Researcher: The target is a polyketide cyclase from Pseudomonadota: MKITKSVIVNRSADLMWKIAADEFDQAYKWMGFVHKSYRTEGGEPVQGAPMEGRVCEFTDKPNGLKAREKILSYSAENKRLVFDVVPVDTPVVFPVRVNVVTLTVKALGPERSQVTWESDVALTALGYLIYPLLKRGLAKNFATIMQELKAYAEQQVSAVAA

The starting minibinder is: EEEEEEEEEEEEELEELLAGVKVYVKMLLKAGMNPDAIIQFFKFIFKGLLKDDDDDDDDEKKEAKKLFKEIIELVEEAKAQ

Predicted structure:
């Protein structure tokens, strides 16, 4: 299942990269789905990455849905980040096995950039029973994520104005 | 007539989706997933679908709300057993 969403942000590519990639563990500041996020420890980051990965908790419940996310590829030069999203403490029948996300930032001007979120979602066998629901729901959720990133970034002080 | 045929096809598609969700919910419970975690998963999936922002398609939102309520009721019934 492949889903791609893009957003144009009236901020620099460097700012967008800082928010989405350099500050990978601070997703709770802007992503409405994320109640709490923090970096993982105990493994080595891939070359160039600021951290190994993160955990995102999607609820304030002690046994609530959460995911562990590992940075698989990190290029500050190309503003390209690849990470996986693996549900934690779920049965094998849980509908999503892994979501591999490629996030890119493209400069369109000094205070204008495009951020692209490309998900490659691997479903479990039973996840196909609810495939139309998953596709519609995840597509809307990833679009919301991109709009939330835009809104958060555009609330920051612009480098031009500063 | 044409509107009635389209409405019947949409009802059949909704019924098929609900049947699949019902089977799926039972399999999650049998595999040991906590019913509250199942509810949180469907809340997550529906969050964007139920968002009442600049989207102007009231029919799609009504369908999503109905589907979400029926799914939650299915899980709550299973939780009570």
């Amino acid at each position: 299942m492949k889903i791609t969403k893009s957003v144009i942000v009236n901020r620099s590519a460097d700012l967008m990269w800082k928010i989405a990639a350099d500050e990978f563990d601070q997703a709770y500041k802007w992503m409405g789905f994320v109640h709490k996020s923090y970096r993982t420890e105990g493994g080595e980051p891939v070359q160039g990455a600021p951290m190994e990965g993160r955990v995102c908790e999607f609820t304030d419940k002690p046994n609530g849905l959460k995911a562990r996310e590992k940075i698989l590829s990190y290029s500050a030069e190309n503003k390209r980040l690849v990470f996986d999203v693996v549900p934690v403490d779920t049965p094998v029948v849980f509908p999503v096995r892994v979501n591999v996300v490629t996030l890119t930032v493209k400069a369109l001007g000094p205070e204008r950039s495009q951020v692209t979120w490309e998900s490659d979602v691997a479903l479990t066998a039973l996840g196909y029973l609810i495939y139309p629901l998953l596709k519609r729901g995840l597509a809307k959720n990833f679009a919301t994520i991109m709009q939330e990133l835009k809104a958060y970034a555009e609330q920051q002080v612009s480098a031009v104005a500063a | 007539e044409e509107e009635e045929e389209e409405e019947e096809e949409e009802e059949e598609e909704l019924e098929e989706l609900l049947a699949g969700v019902k089977v799926y919910v039972k399999m999650l419970l049998k595999a040991g997933m906590n019913p509250d975690a199942i509810i949180q998963f469907f809340k997550f999936i529906f969050k964007g679908l139920l968002k009442d922002d600049d989207d102007d398609d009231d029919d799609e939102k009504k369908e999503a709300k109905k589907l979400f309520k029926e799914i939650i009721e299915l899980v709550e019934e299973a939780k009570a057993q």

Modeller: All structures and binding outcomes here are computed predictions, not measurements.

Researcher: Is the binder mutant Asn34Leu + Asp54Ser a gain or a loss for binding?

Modeller: Neither; it is predicted to be a wash. Both positions lie in loops and make no steady target contact before or after. The starting design stays as the baseline.

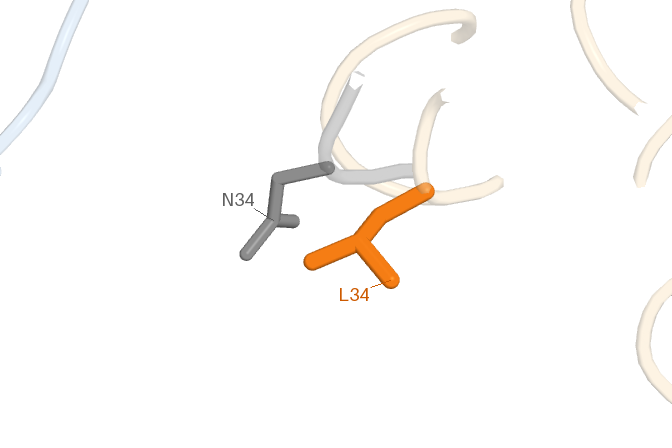
Asn34Leu, with the old side chain gray and the new one orange; target residues, blue in close-ups, are too distant to appear. Dashes in these pictures mark polar contacts in a single prediction; the description keeps to bonds found in a majority of the models.

Researcher: Is Ile45Met + Leu49Ile an upgrade?

Modeller: No, a large predicted downgrade. In the binder's second helix, Met45 keeps target Leu134 and Leu138 but trades Leu133 for Gly137, while Ile49 adds target Lys140. Binder Phe44 loses target Phe58 and Leu65, so the new shapes may unsettle neighbouring hydrophobic packing.

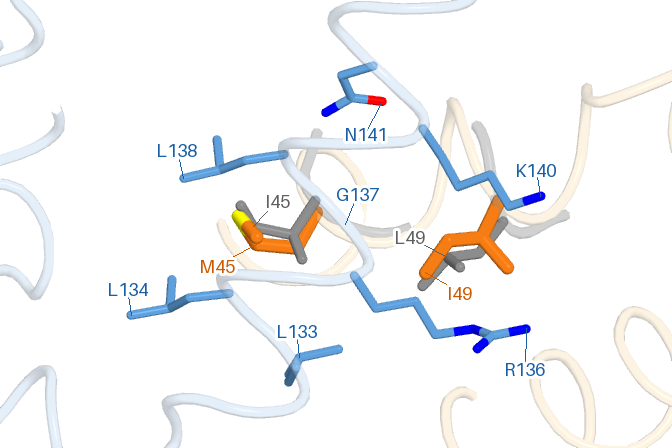
Ile45Met + Leu49Ile beside target Leu133, Leu134, Arg136, Gly137, Leu138 and Lys140.

Researcher: True or false: Lys47Ile + Glu63Lys makes a weaker binder.

Modeller: True, in the prediction. Binder Lys47 lies against target Phe33 and hydrogen-bonds to the backbone of Gly32. Isoleucine, shorter and nonpolar, does neither and only grazes target Asn141. Binder position 63 makes no steady contact either way.

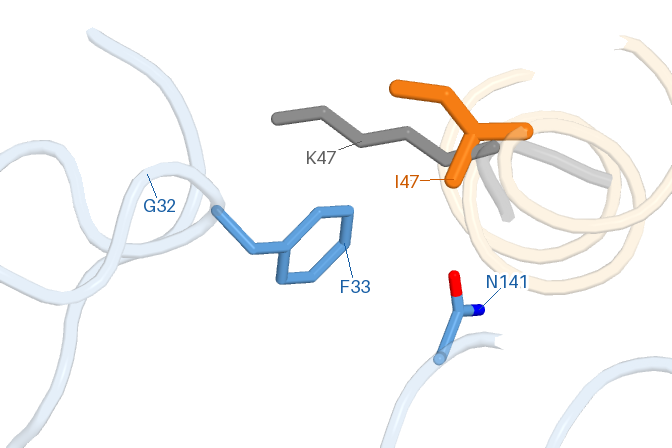
Lys47Ile with target Gly32, Phe33 and Asn141.

Researcher: Does Tyr24Phe + Phe41Asn + Leu49Ile favour or disfavour binding?

Modeller: It is predicted to disfavour binding strongly, leaving no reliable pose. Tyr24, in the binder's first helix, hydrogen-bonds to the backbone of target Val93, and phenylalanine lacks its hydroxyl. Binder Phe41 covers target Phe94, Pro95 and Ile130, a greasy surface that probably suits asparagine poorly. The three effects cannot be separated.

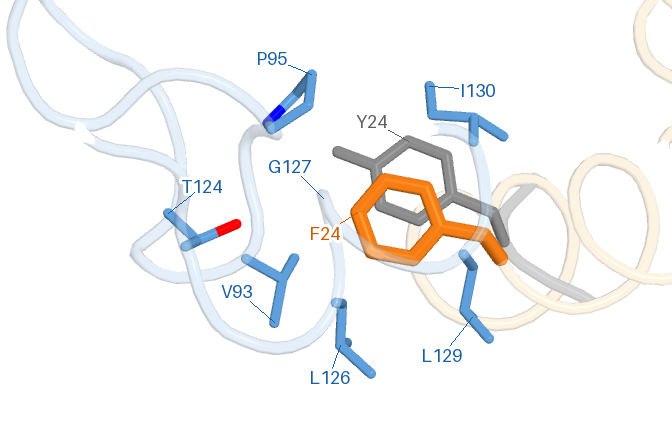
Tyr24Phe overlaid on the baseline pose, near target Val93, Pro95, Leu126 and Ile130.

Researcher: Could Gln40Glu + Phe46Gln + Glu63Ile weaken the interaction?

Modeller: Yes, it is expected to. Binder Glu40 keeps target Thr59 and forms a salt bridge with Lys61, but Gln46 gives up the phenylalanine's contact with target Leu133, and Ile63 has no steady partner. Binder Gly48 also loses its backbone hydrogen bond to target Asn141. The new charge pair apparently cannot compensate.

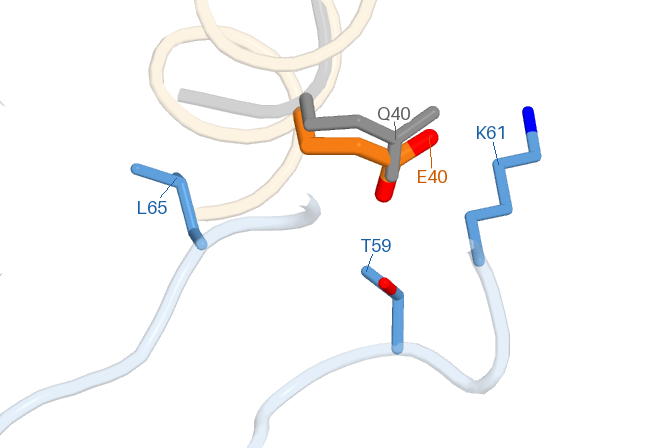
Gln40Glu with target Thr59, Lys61 and Leu65.

Researcher: Suppose Met27Leu + Leu49Tyr is introduced. What happens?

Modeller: Predicted binding weakens. Binder Met27 rests on target Leu126, whereas leucine merely brushes Val93. Binder Tyr49 hydrogen-bonds to target Arg136 but leaves Gly137, perhaps because its ring fits less closely against that helix.

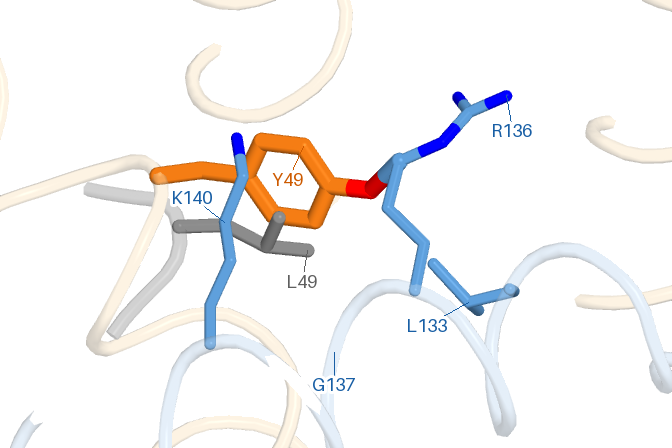
Leu49Tyr with target Leu133, Arg136, Gly137 and Lys140.

Researcher: Is Ala37Asn + Gln40Asn + Phe44Met a gain or a loss?

Modeller: A predicted gain, and it becomes the baseline. Where alanine had no steady contact, binder Asn37 hydrogen-bonds to the backbone of target Asn63 and sits against Gly64 and Leu65. Binder Asn40 retains target Thr59. Met44 lets go of target Leu65 but keeps Phe33, Phe58 and the backbone bond to Asn141. The new hold on the target loop plausibly helps, though no replacement is tested alone.

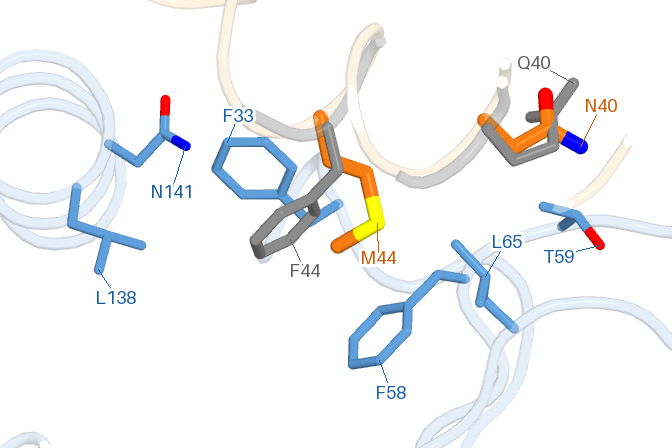
Phe44Met + Gln40Asn with target Phe33, Phe58, Thr59, Leu65 and Asn141.

Researcher: Is Leu49Tyr + Lys51Ile + Leu67Ser an upgrade on that?

Modeller: No, a predicted downgrade. Binder Tyr49 again loses target Gly137, while keeping Arg136 and Lys140. Position 51 stays out of steady contact, and Ser67 gives up a faint touch on target Leu133. Serine might also loosen the binder's third helix.

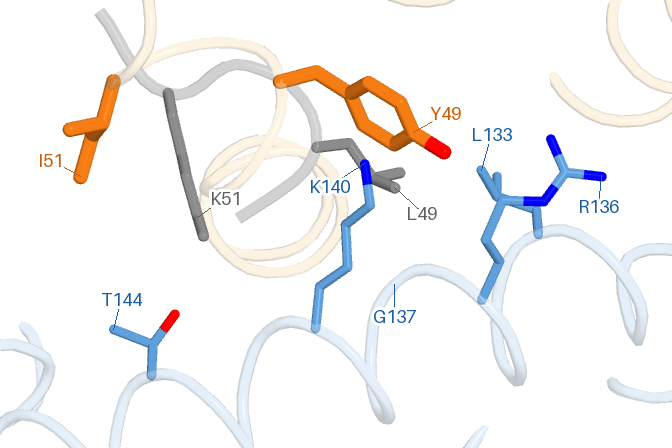
Leu49Tyr + Lys51Ile with target Arg136, Gly137, Lys140 and Thr144.

Researcher: True or false: Leu28Phe + Ile45Met + Lys47Phe weakens binding.

Modeller: True, as modelled. Binder Phe28 spreads from target Val93 onto Pro91, Phe94 and Pro95, and binder Phe47 adds target Asn141 and Thr144. However, Met45 again loses target Leu133, and binder Val21 and Phe42 lose target Ile130. Bulk at the edges may cost packing in the middle.

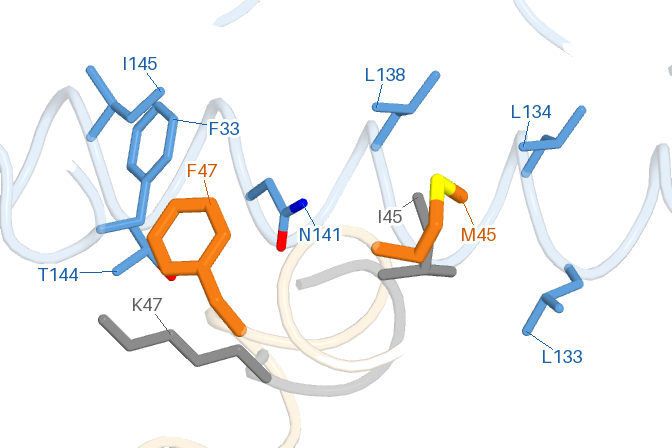
Ile45Met + Lys47Phe with target Phe33, Leu133, Leu134, Leu138, Asn141 and Thr144.

Researcher: Does Leu17Asn + Phe41Tyr favour or disfavour binding?

Modeller: The prediction is that it disfavours binding. Binder Asn17 loses the leucine's hydrophobic contact with target Leu133 and only skims Pro132. Binder Tyr41 keeps target Phe94 and Pro95, but its hydroxyl finds no hydrogen bond with the target. Either could contribute.

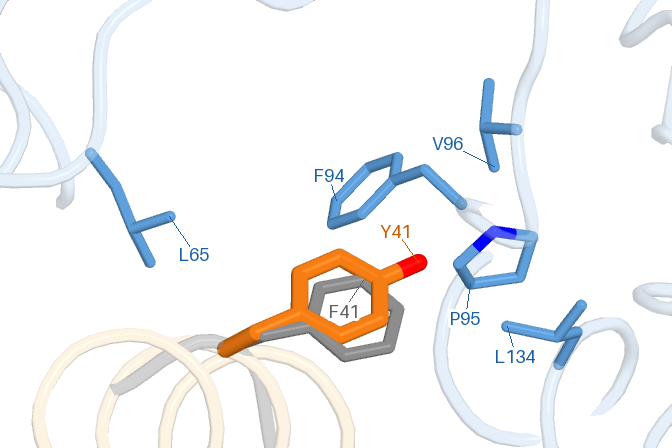
Phe41Tyr with target Leu65, Phe94, Pro95, Val96 and Leu134.

Researcher: Could Val21Ala + Asn37Asp + Gly48Ala weaken the interaction?

Modeller: Yes, severely in the prediction, with no dependable pose. Ala21 shrinks the binder's contact surface for target Ile130, and Asp37 lacks the amide that can donate a hydrogen bond to target Asn63's backbone. Ala48 adds a methyl where the binder's backbone meets target Asn141. Any of these might be responsible.

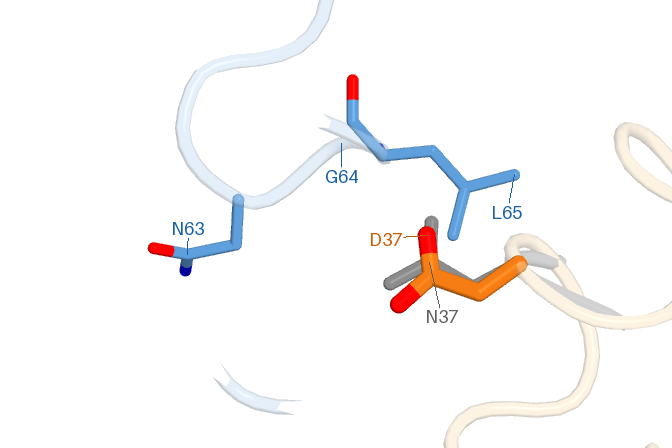
Asn37Asp overlaid on the baseline pose, near target Asn63, Gly64 and Leu65.

Researcher: Suppose Phe41Ile + Met44Val goes in. What then?

Modeller: Binding is expected to weaken. Binder Ile41 still meets target Phe94 and Pro95, but Val44 loses target Phe33 and Phe58, keeping only its backbone bond to Asn141. Valine seems too short for aromatic partners that both methionine and phenylalanine reach. Binder Asn37 also loses its hydrogen bond.

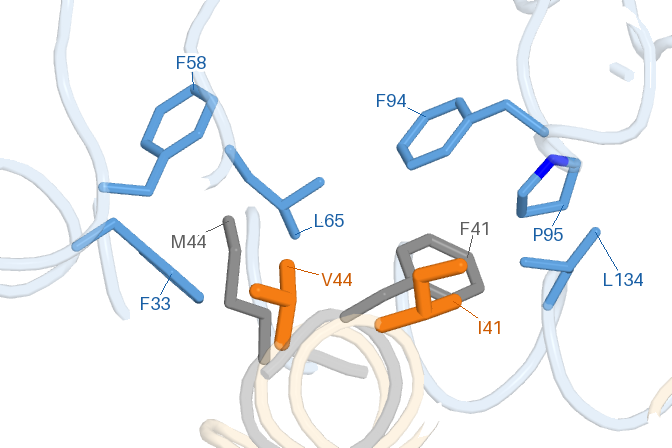
Met44Val + Phe41Ile with target Phe33, Phe58, Phe94 and Pro95.

Researcher: Is Tyr24Leu + Phe41Asp a gain or a loss?

Modeller: A large predicted loss, with no trustworthy pose. Leu24 removes the binder's hydroxyl for target Val93 and the ring lying among Pro95, Leu126, Gly127, Leu129 and Ile130. Asp41 would put a charge against nonpolar target Phe94 and Pro95. These two positions again change together, so their shares are unknown.

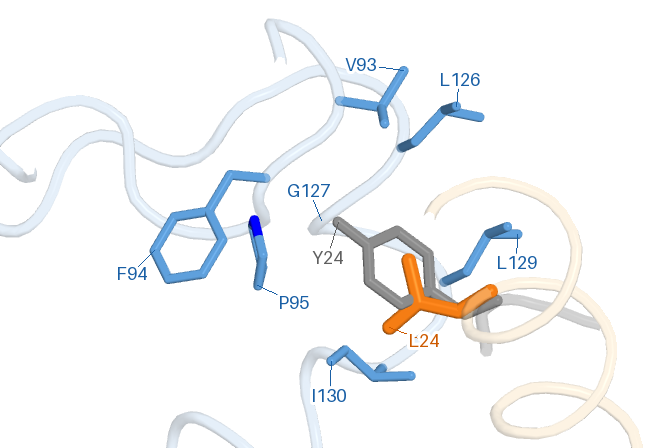
Tyr24Leu overlaid on the baseline pose, near target Val93, Pro95, Leu126 and Ile130.

Researcher: Is Ile45Lys + Glu60Ile an upgrade?

Modeller: No, a steep predicted downgrade, and the pose is uncertain. Binder Ile45 nestles among target Leu133, Leu134 and Leu138, where burying a lysine's charge should be costly. Binder Glu60 only grazes target Arg136, making it the less likely cause.

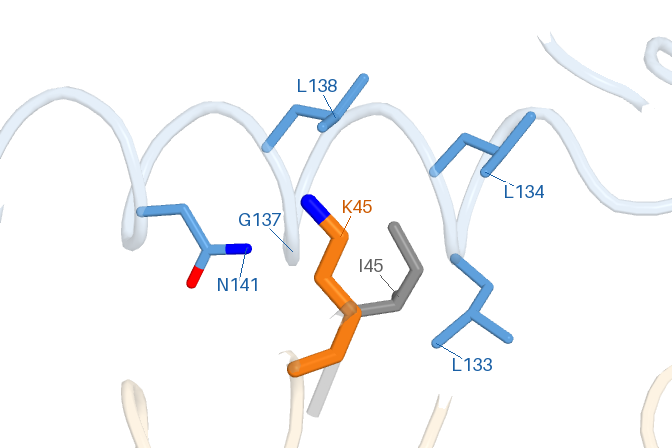
Ile45Lys overlaid on the baseline pose, near target Leu133, Leu134 and Leu138.

Researcher: True or false: Leu28Phe + Leu49Ser + Lys51Phe makes a weaker binder.

Modeller: True, by prediction. Binder Phe28 again covers more of the target's Pro91 to Pro95 loop, and again Val21 and Phe42 lose target Ile130, hinting that the ring shifts the binder. Small Ser49 abandons target Arg136 and Gly137, and Phe51 finds no steady partner.

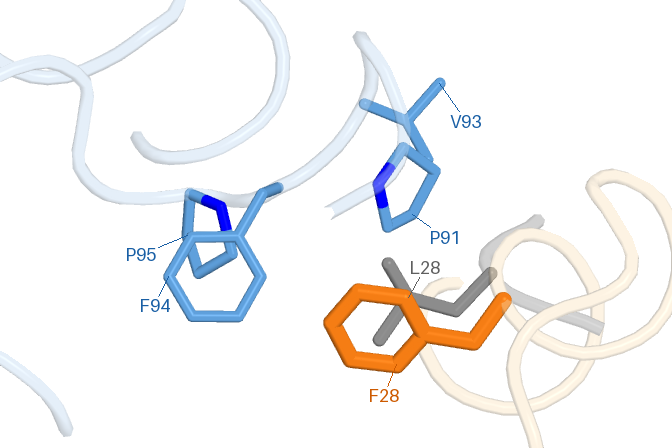
Leu28Phe with target Pro91, Val93, Phe94 and Pro95.

Researcher: Does Asn37His + Lys47Trp favour or disfavour binding?

Modeller: It disfavours modelled binding. Binder His37 keeps the bond to target Asn63 but loses Gly64 and Leu65. Binder Trp47 extends beyond target Phe33 to Gly32, Asn141, Thr144, Ile145 and Glu148. The contacts do not readily explain the result, but a broader footprint is no guarantee.

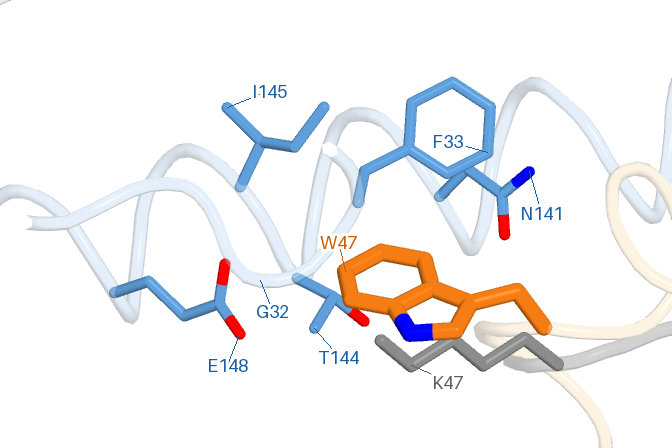
Lys47Trp with target Gly32, Phe33, Asn141, Thr144, Ile145 and Glu148.

Researcher: Could Leu49Val + Leu67Pro weaken the interaction?

Modeller: Yes, weakening is predicted. The shorter Val49 keeps target Arg136 but loses Gly137 and Lys140. Pro67 drops a marginal touch on target Leu133 and, lacking a backbone amide hydrogen, may disrupt the binder's third helix.

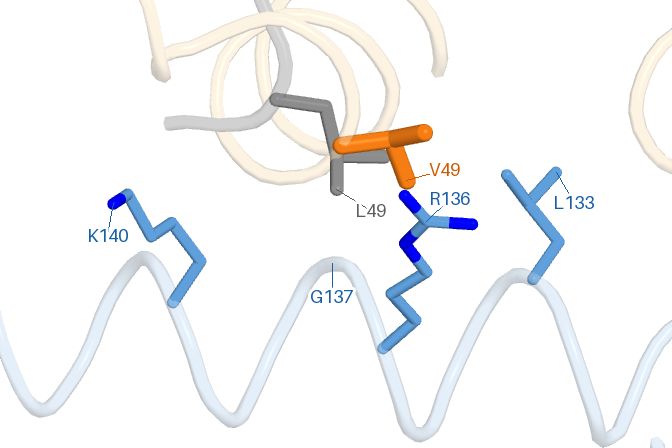
Leu49Val with target Leu133, Arg136, Gly137 and Lys140.

Researcher: Suppose Gly20Ala + Ile45Leu is introduced. What happens to binding?

Modeller: It is predicted to improve, and this mutant becomes the baseline. Binder Leu45 keeps target Leu133, Leu134 and Leu138 and adds Gly137. Ala20, like glycine, only brushes target Leu129 and Ile130. Binder Glu63 gains a salt bridge with target Arg136, although binder Phe42 loses its target contacts. Both new residues are better helix formers, so fit and stability may each contribute.

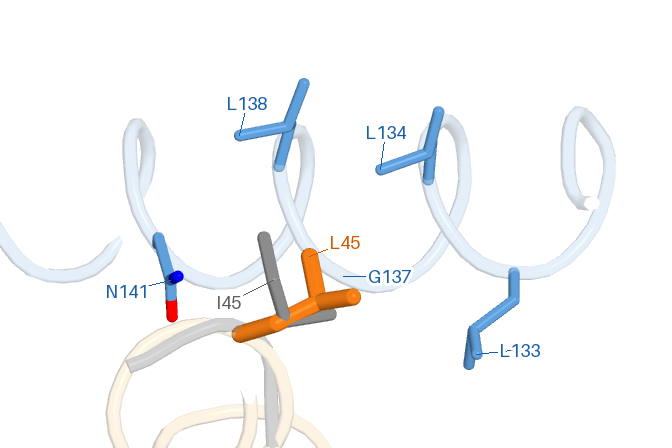
Ile45Leu with target Leu133, Leu134, Gly137, Leu138 and Asn141.

Researcher: Which design is best overall?

Modeller: That one, carrying Gly20Ala + Ala37Asn + Gln40Asn + Phe44Met + Ile45Leu. It is predicted to bind far better than the start, with a confidently modelled interface: EEEEEEEEEEEEELEELLAAVKVYVKMLLKAGMNPDNIINFFKMLFKGLLKDDDDDDDDEKKEAKKLFKEIIELVEEAKAQ

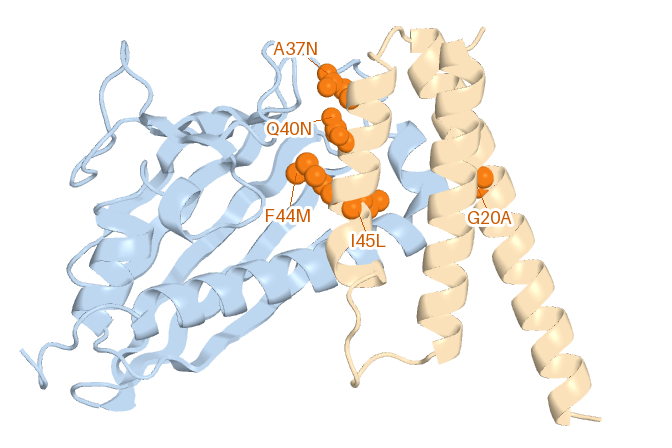
The final complex, with the target pale blue, the binder pale orange and side chains that differ from the start as orange spheres.

Researcher: What does this target want from a binder?

Modeller: The predictions favour a hydrophobic centre with polar anchors, though all the evidence comes from combined replacements. On the binder's first helix, they favour Tyr24 bonding to the backbone of target Val93, with Val21, Met27 and Leu28 covering the nonpolar surface around it.

On the second helix, they favour Asn37 at the target's Asn63 loop, Phe41 on target Phe94 and Pro95, and a long hydrophobic residue such as Met44 reaching target Phe33 and Phe58. Along the target's helix, they favour binder Leu45 among the leucines, Phe46 on Leu133, Gly48 beside Asn141 and Leu49 over Arg136 and Gly137. At the rim, binder Asp56 and Glu63 pair with target Lys140 and Arg136.

They argue against charged or small polar residues at binder positions 41 and 45, losing Tyr24, shortening 44 or 49, and adding aromatic bulk at 28, 47 or 49 merely to touch more of the target.